Designing a minibinder against a class I SAM-dependent methyltransferase from Bacillota

Target sequence: MGLDIGCGPGLYAEKFHGAGYSVTGIDFSQRSIAYAQEQSILNRSNIQYLYQNYLDMNYSESFDIVTLIYCDYGVLSTRDRSLLLDKIYKALKPNGKLILDVFTPRQHEGKNEQKEWENNISGGFWDENPHLCLNSFYRYDEDLTVLNQTIVVSEHSTQCYNIWEHCFTEHTLINEIRNAGFGQIELFADVAGKPFNNEGTTLCTVITK

Starting binder sequence: MSLISPSSLRRIFSIFGELASTNIEARVVEKLESQVSDDPEDNQYLARRLHRIAVYLGREEEFRKLPR

All structures and binding outcomes here were computed predictions, and none was measured experimentally.

Step 1 made E25I and R52S in the starting design, the first baseline. E25 touched target P9, while R52, in helix 3, hydrogen-bonded to the backbone of target Y70 and C71 and formed a salt bridge with E165. Predicted affinity decreased sharply, and the model could not place the binder reliably. Serine was probably too short to replace arginine's polar network.

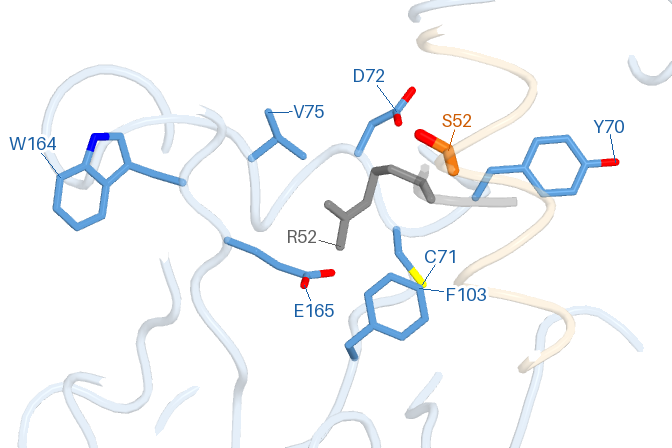
R52S near target Y70, C71, D72 and E165, with the old side chain gray, the new one orange and target residues blue. Only one of the repeated predictions is pictured each time, with dashes for its possible hydrogen bonds; some don't hold up in repeat predictions, and the text doesn't count them.

Step 2 tried Q35E and N43W. Loop residue Q35 hydrogen-bonded through its backbone to target R31; N43 also bonded to R31 and touched target Y161. The pair was computed to be strongly unfavorable, leaving no dependable binding mode. Tryptophan may have crowded a site suited to a small polar residue.

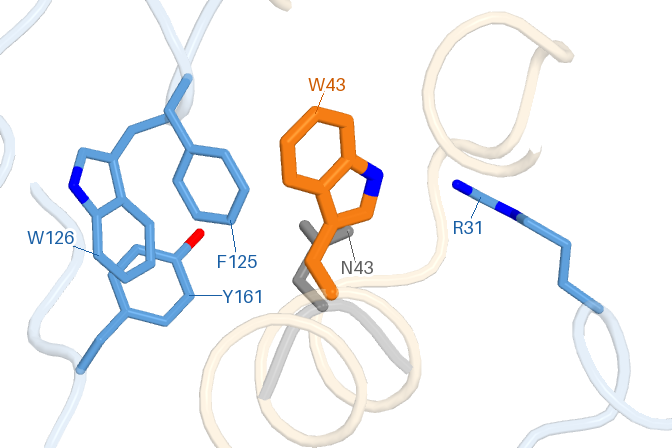
N43W near target R31, F125, W126 and Y161.

Step 3 introduced I15S and L19K in helix 1. Both original residues rested against target K15, and L19 also against Y12. Computed binding went down steeply, and the complex became uncertain. Likely causes were lost hydrophobic surface and a new positive charge near the target lysine.

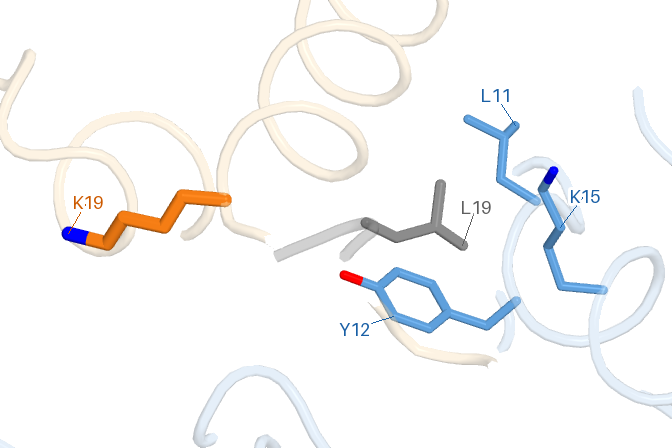
L19K, overlaid on the baseline pose, near target L11, Y12 and K15.

Step 4 combined E25D and R49L. E25 touched target P9, and R49 lay along target G8 and P9, hydrogen-bonding to the G6 backbone. Predicted affinity decreased greatly, with no convincing placement. Leucine could not supply that hydrogen bond, although the shorter aspartate may also have contributed.

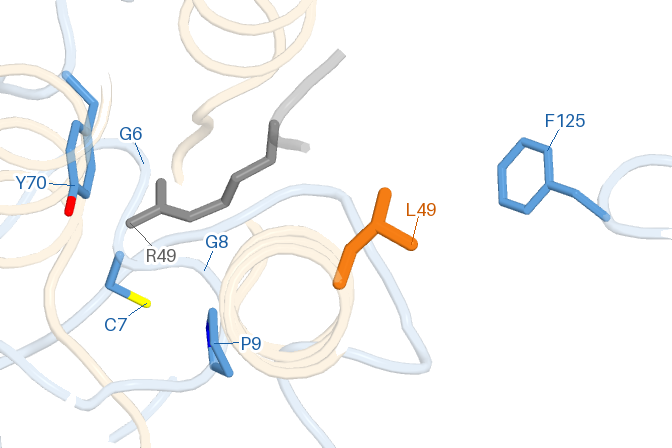
R49L, overlaid on the baseline pose, near target G6, G8 and P9.

Step 5 tested I12Q and R68Y. I12 nestled against target F16 and Y21, and the C-terminal R68 hydrogen-bonded to the backbone of target G124 and F125. These changes were computed to be highly unfavorable, and no trustworthy complex emerged. Putting polar glutamine against an aromatic patch was one plausible cost.

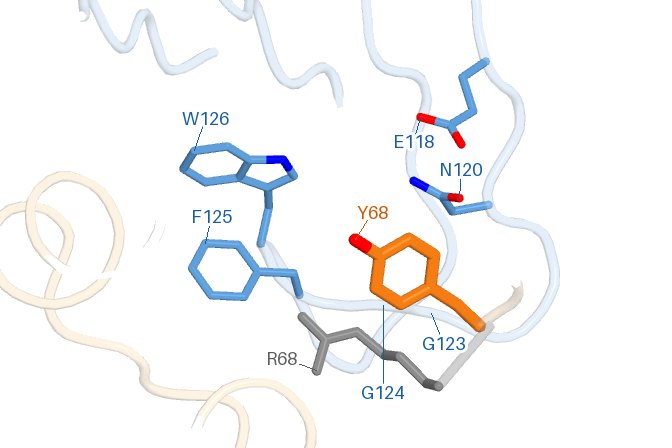
R68Y near target G124, F125 and W126.

Step 6 paired E25I with E41Q, replacing residues that touched target P9 and F28, respectively. Computed binding stayed about level, and the starting design remained the baseline. I25 shifted to target L11, while Q41 kept F28 and added a hydrogen bond to target Y51. That E25I was tolerated here pointed to R52S as the main problem in step 1.

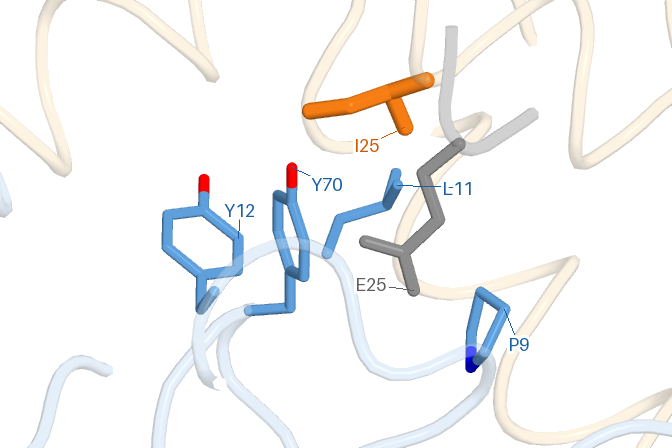
E25I near target P9, L11, Y12 and Y70.

Step 7 made F16L and P40E. The binder's F16, in helix 1, contacted target Y12, T67, I69 and V191, and P40, in helix 3, touched target Y161. Predicted affinity increased, and this design became the baseline. L16 kept Y12 and V191 and reached target F16 and I99, while E40 made no lasting contact. Neighboring I12, I15 and L19 also gained contacts, so leucine may have seated helix 1 better, though neither change was tested alone.

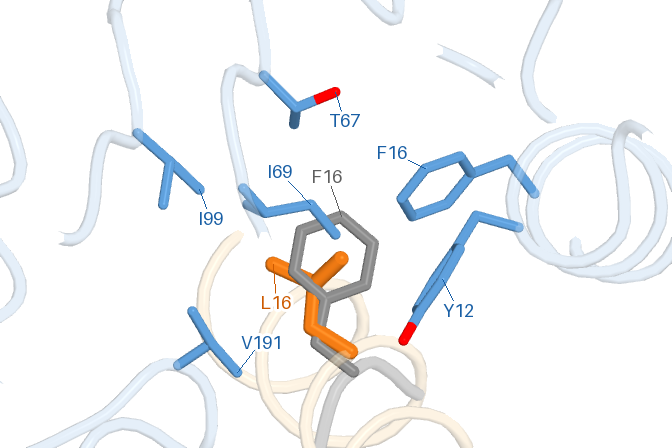
F16L near target Y12, F16, I69, I99 and V191.

Step 8 tried L16Y and R68H. L16 occupied that hydrophobic pocket, and R68 now leaned on target F125. Computed binding went down markedly. Y16 hydrogen-bonded to target T67, and H68 to the backbone of G124 and F125, but binder S2 lost target D64 and I12 lost target I65. The bulkier tyrosine may have displaced the binder's N-terminal end.

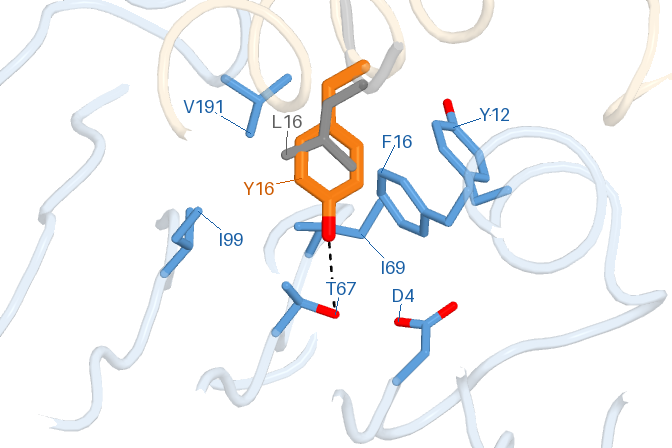
L16Y near target Y12, F16, T67, I69, I99 and V191.

Step 9 combined L16V, in the same pocket, with A47L, where alanine only grazed target F125 and W126. The result was computed to be very unfavorable. V16 traded target I99 for I69, and L47 extended to target Y161 and I163. Valine may have underfilled the pocket, or leucine may have wedged helix 3 outward.

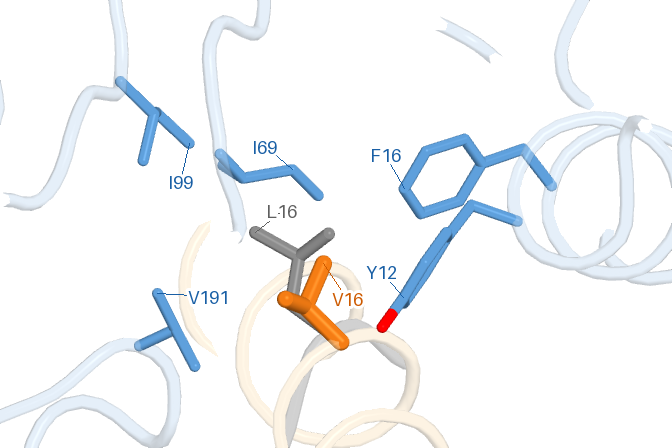
L16V near target Y12, F16, I69, I99 and V191.

Step 10 introduced F13Y and D42T. F13 sat among target F188, V191, A192, G193 and V206; D42 hydrogen-bonded to target S29 and formed a salt bridge with R31. Predicted affinity decreased drastically, and the binder's position was unresolved. Either a hydroxyl in a nonpolar site or the loss of the acidic charge could have been responsible.

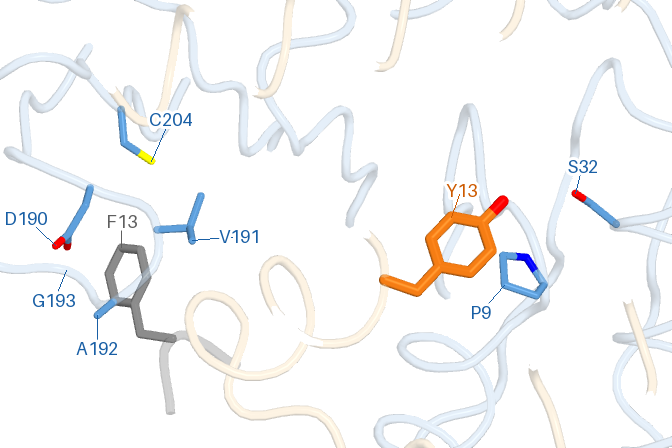
F13Y, overlaid on the baseline pose, near target V191, A192 and G193.

Step 11 tested R49E and L50I. In this baseline, R49 bonded to the target G6 backbone and formed salt bridges with D27 and D72, while L50 touched target F125. Computed binding went far down. I50 kept its contact, but E49, despite a hydrogen bond to target S32, placed negative charge near D27. Repulsion in place of attraction was the likely cause.

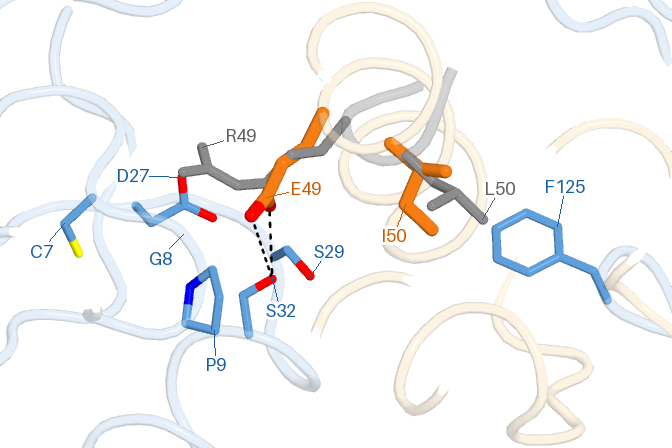
R49E and L50I near target D27, S32 and F125.

Step 12 made E25L and L46E. E25 now touched target P9, L11 and Y70, and L46 lay against target S29 and R31. The pair was computed to be strongly unfavorable. L25 held no stable contact, and E46 hydrogen-bonded to target S29 and S32 but approached D27. As in step 11, an acid near that aspartate probably hurt.

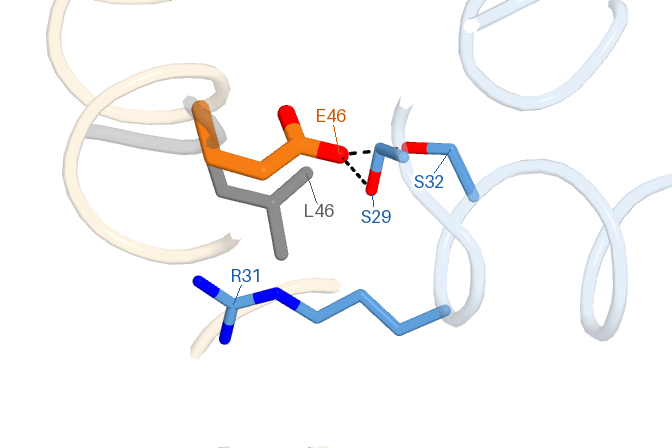
L46E near target S29, R31 and S32.

Step 13 tried A20S and E33L. A20, in helix 1, hydrogen-bonded through its backbone to target Y12, and E33, in helix 2, rested on target F125. Predicted affinity increased, and both changes were carried into a new baseline. S20 and L33 kept the same partners, so the contacts did not explain the gain. Leucine may simply have suited the aromatic ring better than glutamate.

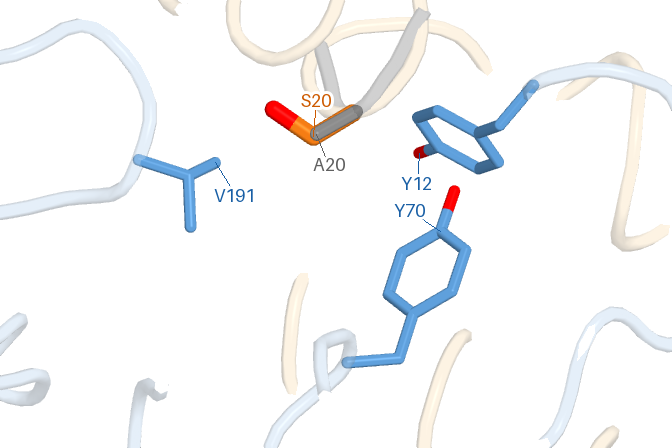
A20S near target Y12, Y70 and V191.

Step 14 combined M1P and D42L. M1 had no persistent target contact, whereas D42 hydrogen-bonded to target S29 and the backbone of Q30 and R31, and paired with the charge of R31. Computed binding went down substantially. P1 just brushed target D64, and L42 still touched S29 and R31 but without the polar bonds. Together with step 10, this suggested that the site needed the carboxylate.

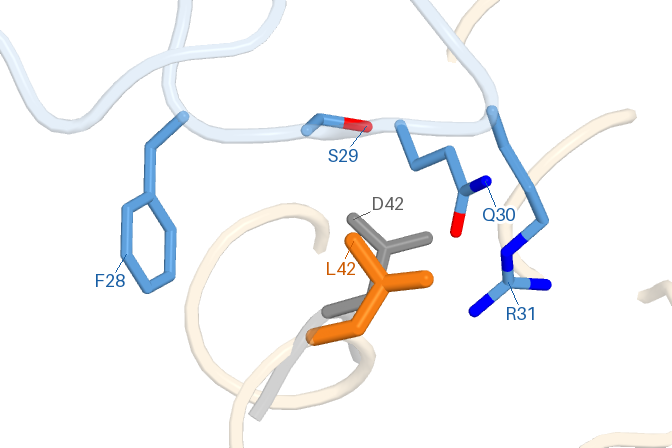
D42L near target S29, Q30 and R31.

Step 15 introduced K31R and H51F. K31 made no regular target contact, while H51 hydrogen-bonded to target N148 and E165 and touched I163. Predicted affinity was essentially unchanged, and the baseline was kept. The binder's R31 skimmed target Y35, and F51 stayed against N148 and I163 without hydrogen bonds. The ring's packing may have mattered more than its polarity.

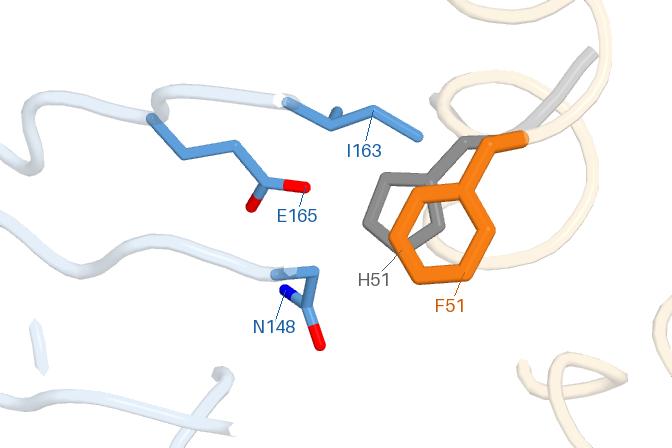
H51F near target N148, I163 and E165.

The best design was that of step 13, carrying F16L, A20S, E33L and P40E. Its predicted binding was far better than the starting design's, with a confidently modelled interface.

Final binder sequence: MSLISPSSLRRIFSILGELSSTNIEARVVEKLLSQVSDDEEDNQYLARRLHRIAVYLGREEEFRKLPR

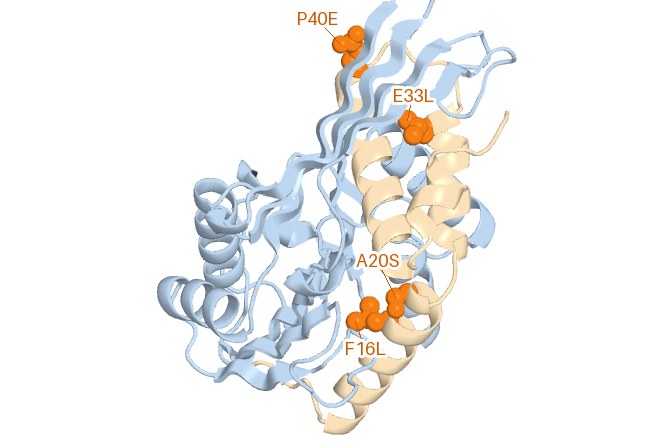
The final complex, with the target pale blue, the binder pale orange and side chains that differ from the start as orange spheres.

Because changes came in pairs, lessons about single positions remained inferences. On helix 1, the predictions favored hydrophobic side chains at binder positions 12, 13, 15 and 19, covering the target surface around Y12, F16 and V191. Position 16 did best with leucine, rather than an aromatic residue or the smaller valine. The best design also placed serine at 20 and leucine at 33, the latter against target F125.

On helix 3, the predictions favored matched polar groups: aspartate at 42 and asparagine at 43 for target R31, arginine at 49 for the G6 backbone near D27, and arginine at 52 for the Y70 backbone and nearby acids. Binder Y56 covered target Y70, C71 and F103 but was never varied, while positions 31, 41 and 51 tolerated the substitutions tried. The predictions argued against acids at 46 or 49, near target D27, added bulk at 43 or 47, and polar replacements on the hydrophobic face of helix 1.